Mutations in a minibinder designed against a Paracoccus AsnC family protein

The target was an AsnC family protein from Paracoccus.

Target sequence: MRPVFVQFRCVPGQTYAVADAIYEREIVSELYSTSGDYDLMAKVYIPEDEDVGHYLSENLFGIDGIMRTLTTMTFKAF

Starting binder sequence: GKLLDEFTVVYEDDDNPSESLKDELNLDGKIVGLIASFEFDDDDDWDDPDEPIWVNLQILKKDGDDVTFYNADVEIKKGDLNALIDQLKALAAQ

Predicted starting complex, target first:
């Protein structure tokens, strides 16, 4: 499983509903409320053999109330 | 600066020819940070592998006490994202 980080900008007033929908996908290990340009941040596990963009699109990006996402992948631990 | 062997980097208002990011980053030193990120908005879908997407790369290299930060945007086809990820893994493993 490959971890990636996804930040979500939600439609105003829908952040709680979006967070519930994200949890229901059962691919998220951690979910945080954030400030700034995004409202939520999730740590998501992706199977190593999956296309990252397609997997996220199928499982997360279609949730109602999401306006924009930023997916961040890390490759080097200190 | 410009791009990985298989991918073209385009900087805003950059009139330089395309270059491989691997060649541009062929500097002495060790990669101590590597992050790739991309945006997806509610108008996008991932069904067309030939559709372009922008990936931001942030790379931190250390050469002795010297630290250099690189920040580049690469335009790829959506279908090439996993190939880019594999190249970044190889780059980070050096």
């Amino acid at each position: 499983m490959r971890p990636v980080f996804v930040q979500f900008r939600c439609v105003p007033g829908q952040t709680y509903a979006v967070a519930d929908a994200i949890y229901e996908r059962e691919i998220v290990s951690e979910l945080y409320s954030t400030s700034g340009d995004y409202d939520l941040m999730a740590k998501v596990y992706i199977p190593e053999d999956e296309d990252v963009g397609h997997y996220l699109s199928e499982n997360l990006f279609g949730i109602d109330g999401i306006m924009r996402t930023l997916t961040t992948m890390t490759f080097k631990a200190f | 600066g410009k791009l990985l062997d298989e991918f073209t980097v385009v900087y805003e208002d950059d009139d330089n020819p395309s270059e491989s990011l691997k060649d541009e980053l062929n500097l002495d030193g060790k990669i101590v940070g590597l992050i790739a990120s991309f945006e997806f908005d509610d108008d996008d879908d991932w069904d067309d592998p030939d559709e372009p997407i922008w990936v931001n790369l942030q790379i931190l290299k250390k050469d002795g006490d010297d630290v250099t930060f690189y920040n580049a945007d690469v335009e790829i086809k959506k279908g090439d994202l996993n190939a880019l990820i594999d190249q970044l893994k190889a780059l980070a493993a050096q």

All structures and binding outcomes described here were computational predictions, and none was measured experimentally.

The first mutant, F40M/D47W, was predicted to bind better than the starting design. Met40, in the binder's first strand, kept its contact with target Phe61 and its backbone pairing with Thr69. In the following loop, Trp47 lay against target Gly53 and His54, where aspartate had made no lasting contact. Covering this helical surface with a broad ring plausibly helped, although neither mutation was tested alone. Both were carried forward.

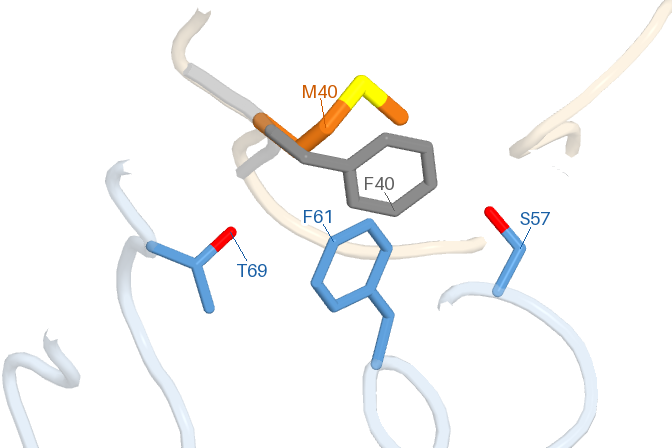
F40M near target Ser57, Phe61 and Thr69, with the old side chain gray, the new one orange and target residues blue. Each close-up shows one of several predicted models, with close polar atoms joined by dashes; the discussion ignores those that don't recur across predictions.

E39Y/A92V left predicted binding about the same as in the best design so far. Binder Tyr39 gave up the glutamate's hydrogen bond to target Tyr38 but lay against Arg68 as well as Leu70. Val92, in the binder's third helix, exchanged a backbone hydrogen bond to target Lys76 for contact with Ala77. The gains and losses may have cancelled, and neither mutation was kept.

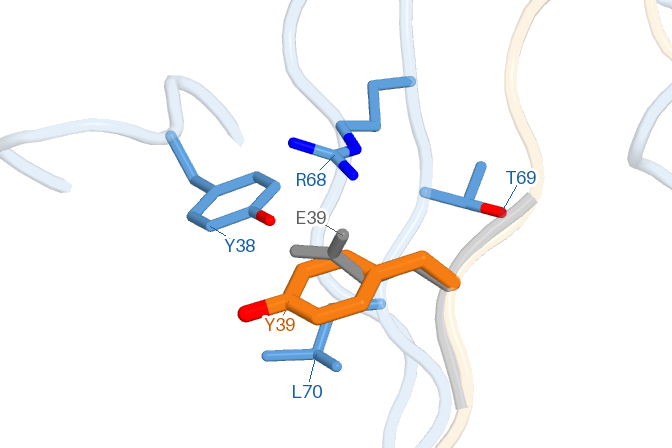
E39Y beside target Tyr38, Arg68, Thr69 and Leu70.

With F38L/G79S, the modelled interface deteriorated. Binder Phe38 had reached from the first strand to target Phe61, Thr71 and Met73, whereas leucine touched only Thr71. Helical Ser79 made no steady contact where glycine had grazed target Asp51. The likelier cause was that leucine filled this largely nonpolar patch less fully than a ring.

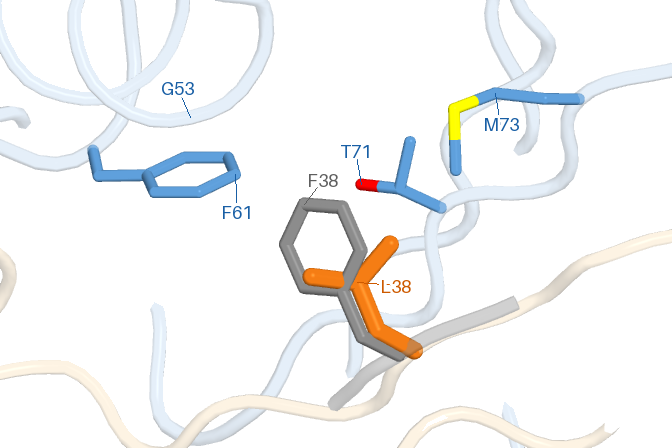
F38L among target Gly53, Phe61, Thr71 and Met73.

L34F/G79Y underperformed in silico. Binder Phe34 retained the leucine's backbone pairing and side-chain contact with target Phe75, and Tyr79 only brushed target Asp51. Meanwhile, binder Ala36, Phe38 and Ile85 lost contact with target Phe75, Phe61 and Val52, respectively, suggesting that the added bulk disturbed neighbouring packing.

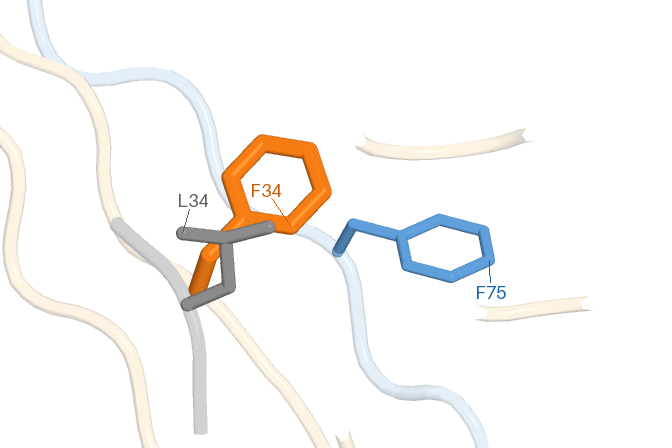
L34F next to target Phe75.

A36G/F38K/K89E was predicted to bind far worse, and no reliable complex could be modelled. Binder Ala36 and Lys89 had both touched target Phe75, and Lys89 had formed a salt bridge with target Glu48. Glycine could have loosened the binder's strand, while lysine at 38 would bring a charge into a nonpolar site, but these effects could not be separated.

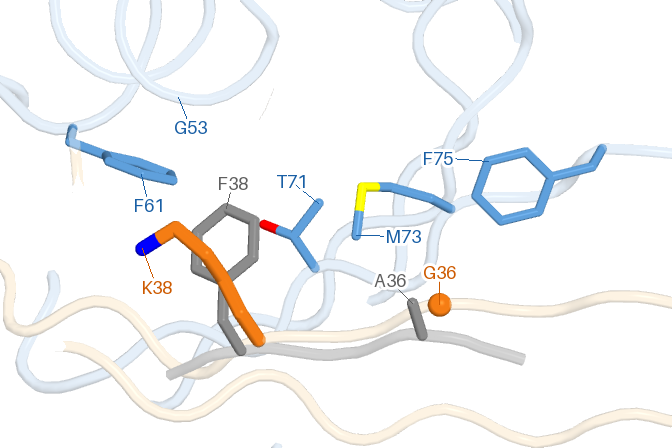
F38K and A36G with target Gly53, Phe61, Thr71, Met73 and Phe75.

S37A/F38K/D42S was predicted to destabilize the complex severely, again leaving its arrangement uncertain. Binder Ser37 had rested against target Thr72, and Asp42 had only skirted target Ile66 and Met67. The recurrence of F38K strengthened the suspicion that a charge was poorly tolerated in place of that ring.

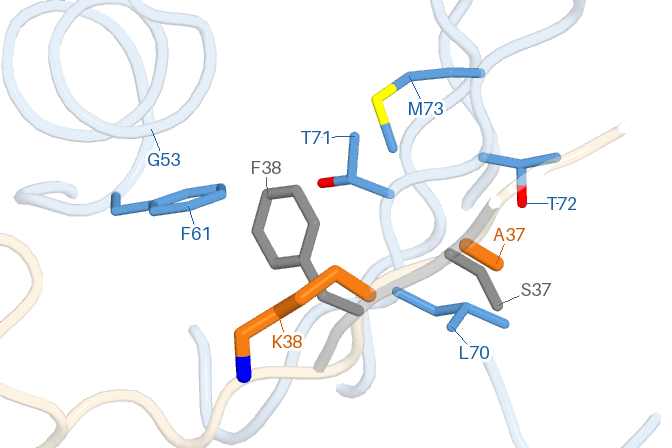
F38K and S37A with target Gly53, Phe61, Leu70, Thr71, Thr72 and Met73.

V32M/M40Y/K89F made no appreciable difference to predicted binding. Binder Met32 stayed at the fringe, near target Lys76 and Phe78, and Tyr40 preserved the contact with target Phe61. Phe89 lay against target Arg2 and Phe75, removing both the lysine's unfavourable proximity to Arg2 and its salt bridge with Glu48, perhaps an even trade. The mutant was set aside.

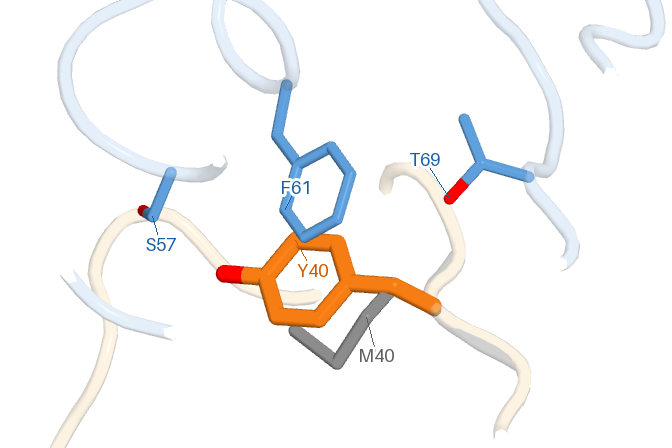
M40Y near target Ser57, Phe61 and Thr69.

D42A/I85V performed on a par with the best design so far in silico. Ala42, in the binder's loop, formed a backbone hydrogen bond with target Met67. The shorter Val85, in the third helix, kept contact with target Met73 and Phe75 but no longer reached Val52, and binder Asn82 lost its hydrogen bonds to the backbone of target Glu50 and Val52 while gaining one to Asp51. Neither mutation was adopted here.

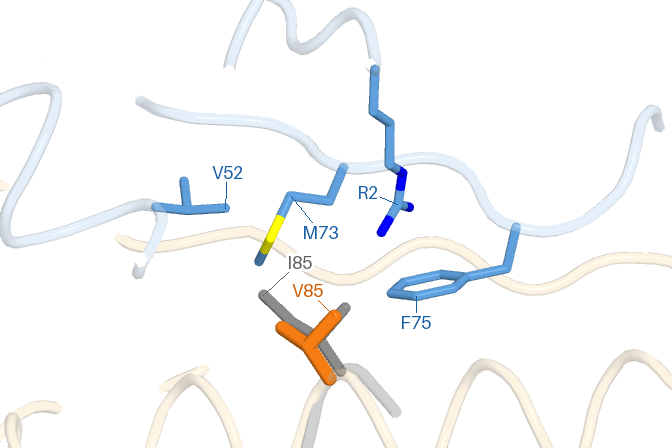
I85V with target Arg2, Val52, Met73 and Phe75.

A36L/D41E/L60P was predicted to diminish binding. Binder Leu36 still paired with the backbone of target Met73 but lost the alanine's contact with Phe75, and binder Phe38 parted from target Phe61 and Met73. Glu41 gained contact with target Arg68. Leucine may have been too large for its site, although Pro60, away from any steady contact, could also have distorted the binder's second strand.

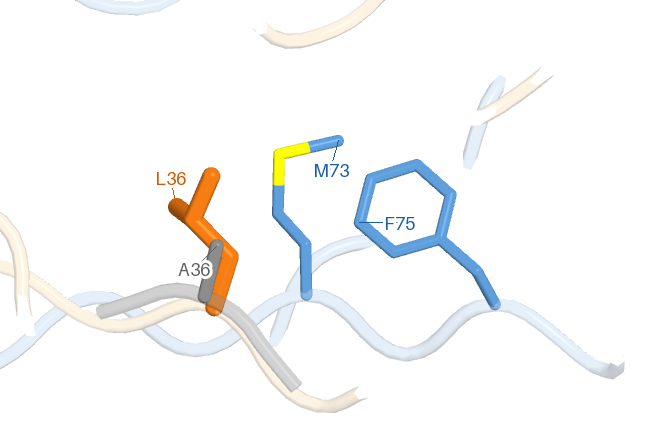
A36L beside target Met73 and Phe75.

For A36M/E39D/L88P, the modelled interface deteriorated sharply, and the binder could not be placed with confidence. The mutations enlarged binder Ala36, shortened the glutamate that had reached target Tyr38 and Leu70, and removed a leucine that touched target Phe75. Proline at 88 might also have disrupted the third helix, so several explanations remained open.

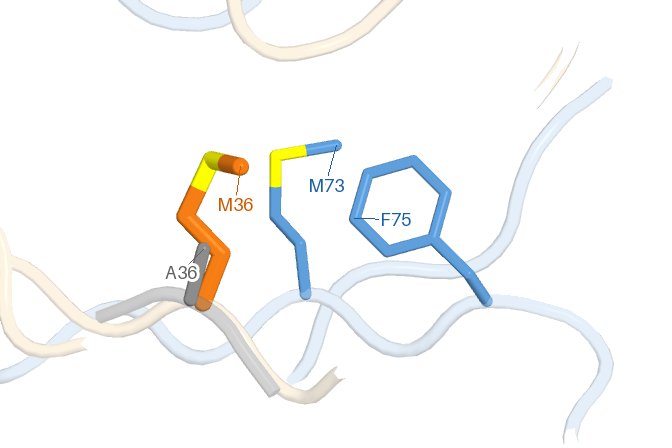
A36M beside target Met73 and Phe75.

Predicted binding was essentially unchanged by D43E/I85V, which was not retained. Binder loop position 43 made no steady contact with either acid. Val85 again lost target Val52 while keeping Met73 and Phe75, suggesting that the isoleucine's extra carbon was dispensable.

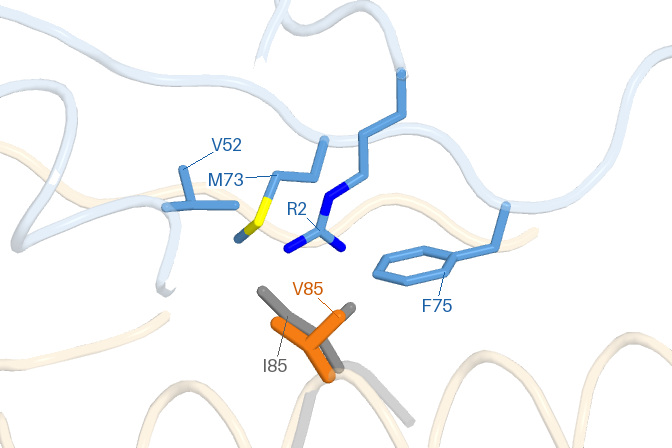
I85V near target Arg2, Val52, Met73 and Phe75.

F38S/D41W/D42W underperformed by a wide margin in silico and yielded no trustworthy binding geometry. Serine removed the binder's ring at 38, while two tryptophans replaced aspartates that had only grazed the target around Met67. An unfilled nonpolar site, crowding at the strand's end, or both could have been responsible.

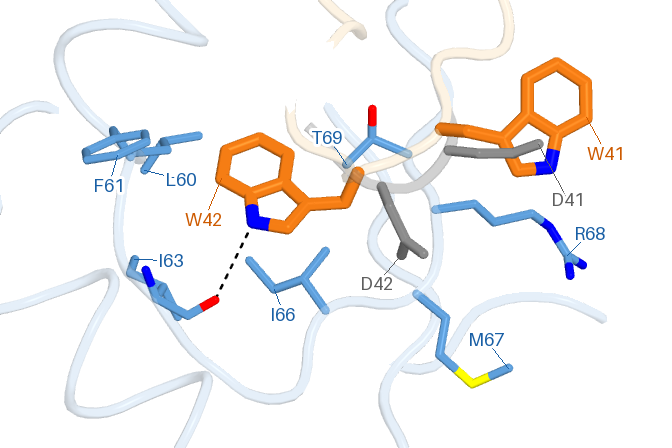
D42W and D41W with target Leu60, Phe61, Ile63 and Ile66 to Thr69.

V32L/A92E was predicted to bind worse. Binder Leu32 made closer contact with target Phe78 than valine had, and Glu92 touched target Phe75 and Lys76 and hydrogen-bonded to the latter's backbone. These contacts did not explain the decline, although placing a carboxylate beside an aromatic ring may have carried a desolvation cost.

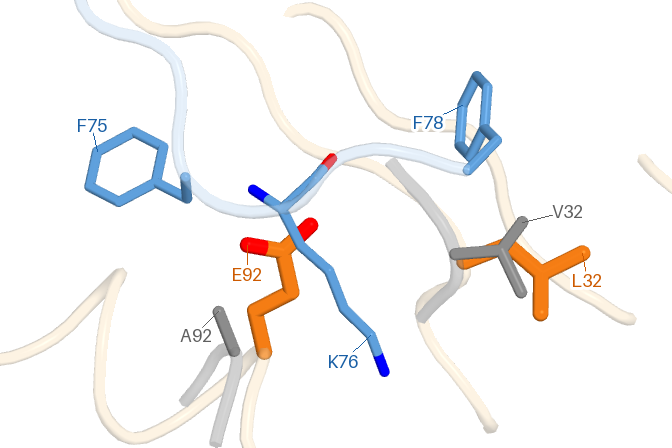
A92E and V32L with target Phe75, Lys76 and Phe78.

A36E/E39D was predicted to diminish binding greatly, with no dependable model of the complex. Glutamate at binder position 36 would put a larger, charged group where a methyl had met target Phe75. However, Asp39 might also have fallen short of target Tyr38, and it had been present in the A36M mutant too.

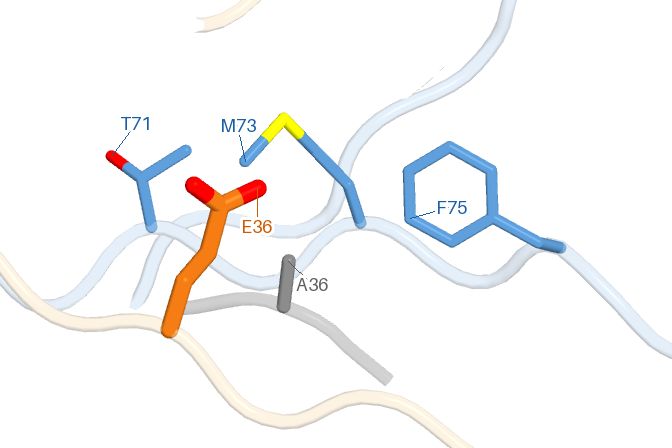
A36E, laid onto the earlier design's pose, with target Thr71, Met73 and Phe75.

D43E/A92E was predicted to destabilize the complex. Binder Glu43 remained clear of the target, Glu92 again met target Phe75 and Lys76, and binder Lys89 lost its salt bridge with target Glu48. Because D43E had appeared in a neutral mutant and A92E had now accompanied two declines, Glu92 was the more probable cause.

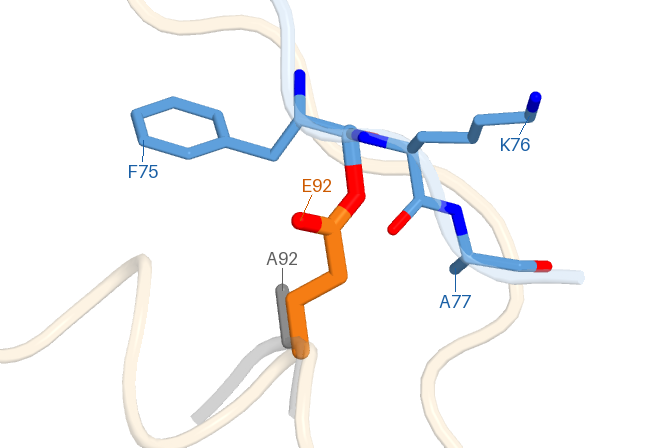
A92E with target Phe75, Lys76 and Ala77.

With M40F/I85V/K89D, the modelled interface improved. Binder Asp89 formed a salt bridge with target Arg2, replacing the lysine's like-charge encounter there and its pairing with Glu48. The restored Phe40 touched target Gly53 as well as Phe61, and Val85 kept Met73 and Phe75. Binder Trp46 gained contacts with target Phe61 and Ile66, although Phe38 lost target Phe61 and Met73. Turning repulsion into attraction was a plausible benefit, but it was not isolated from the repacking. All three mutations were carried forward.

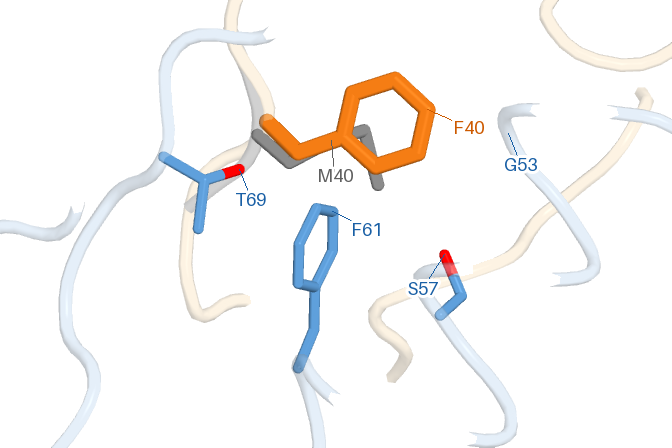
M40F with target Gly53, Ser57, Phe61 and Thr69.

I31L/D41L/W46R underperformed this new best design in silico. Binder Trp46 had hydrogen-bonded to the backbone of target Phe61 and covered that residue and Ile66 to Thr69, whereas arginine merely grazed Ser57. Leu31 stayed peripheral and Leu41 gained contact with target Arg68, so loss of the broad indole surface was the likeliest explanation.

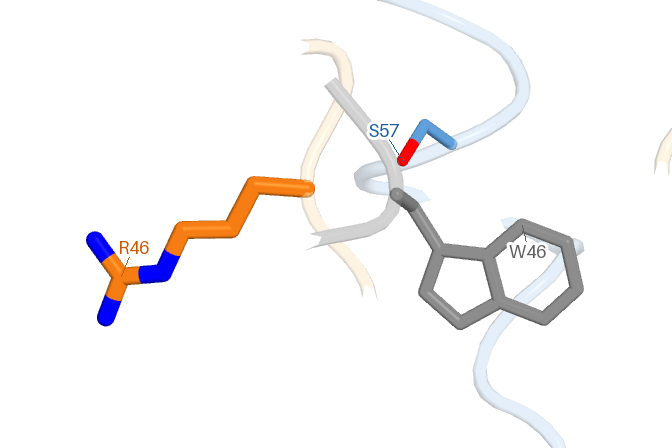
W46R near target Ser57, with the old binder laid onto the new pose.

L34Y/A36L/A92Y was predicted to bind worse than the best design so far. Binder Tyr34 added a backbone hydrogen bond to target Thr74, but Tyr92 lost the one to Lys76. Binder Leu36, Val85 and Leu88 all lost contact with target Phe75, suggesting that three enlarged side chains could not fit together around this ring.

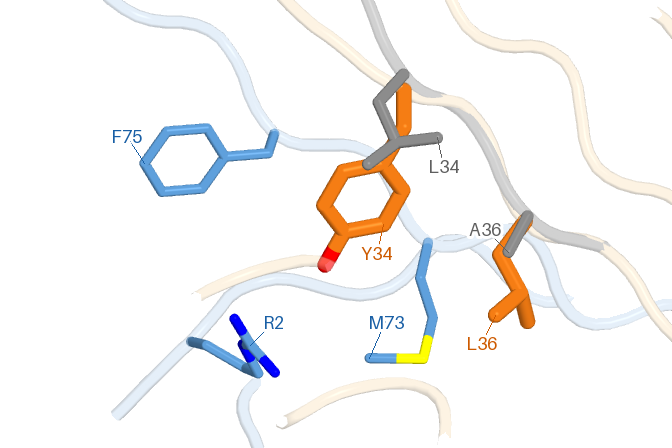
L34Y and A36L with target Arg2, Met73 and Phe75.

F40I/W46E/D89P was predicted to destabilize the complex markedly. Binder Ile40 kept target Phe61 but lost Gly53, and Glu46 surrendered the tryptophan's contacts for a glancing one with target Ser57. Pro89 abolished the salt bridge with target Arg2 and may have bent the helix, since binder Ala92 also left target Phe75. The losses probably compounded one another.

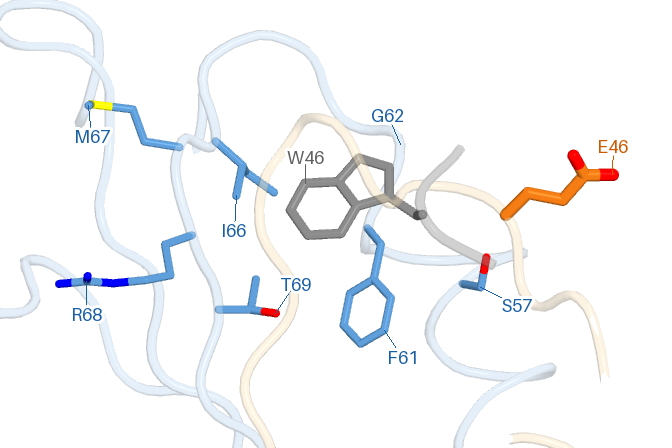
W46E with target Ser57, Phe61, Gly62 and Ile66 to Thr69.

The best design overall was therefore the M40F/I85V/K89D mutant. With position 40 back to phenylalanine, it differed from the start by D47W/I85V/K89D and was predicted to bind better, through a confidently modelled interface.

Final binder sequence: GKLLDEFTVVYEDDDNPSESLKDELNLDGKIVGLIASFEFDDDDDWWDPDEPIWVNLQILKKDGDDVTFYNADVEIKKGDLNALVDQLDALAAQ

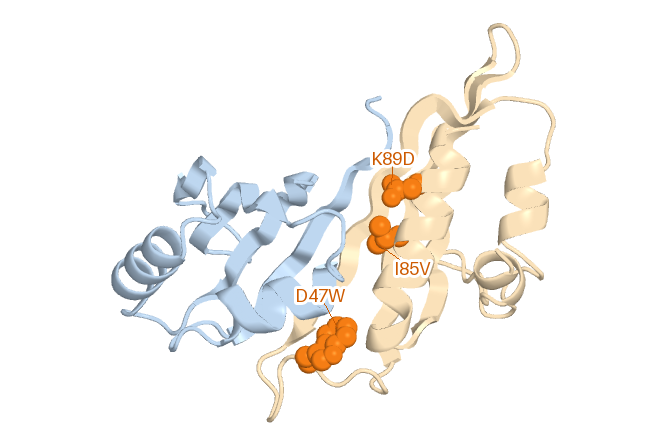
The final complex, with the target pale blue, the binder pale orange and side chains that differ from the start shown as orange spheres.

Taken together, the predictions favoured a binder strand whose backbone at positions 34, 36, 38, 40 and 42 paired with target Phe75, Met73, Thr71, Thr69 and Met67. On that strand they favoured phenylalanine at 38 and a large, mostly nonpolar residue at 40, where phenylalanine, methionine and tyrosine all served. In the loop, they favoured Trp46 over the target surface from Phe61 to Thr69, and Trp47 against Gly53 and His54. Target Phe75 was best surrounded by modest nonpolar side chains from the binder: Leu34, Ala36, valine or isoleucine at 85, Leu88, and alanine or valine at 92. Aspartate at binder position 89 suited target Arg2.

The predictions disfavoured added bulk at binder positions 34 and 36, smaller or charged residues at 38, charged replacements for Trp46, glutamate at 92, and proline in the second strand or third helix. Because every mutant combined several changes, each of these preferences remained an inference.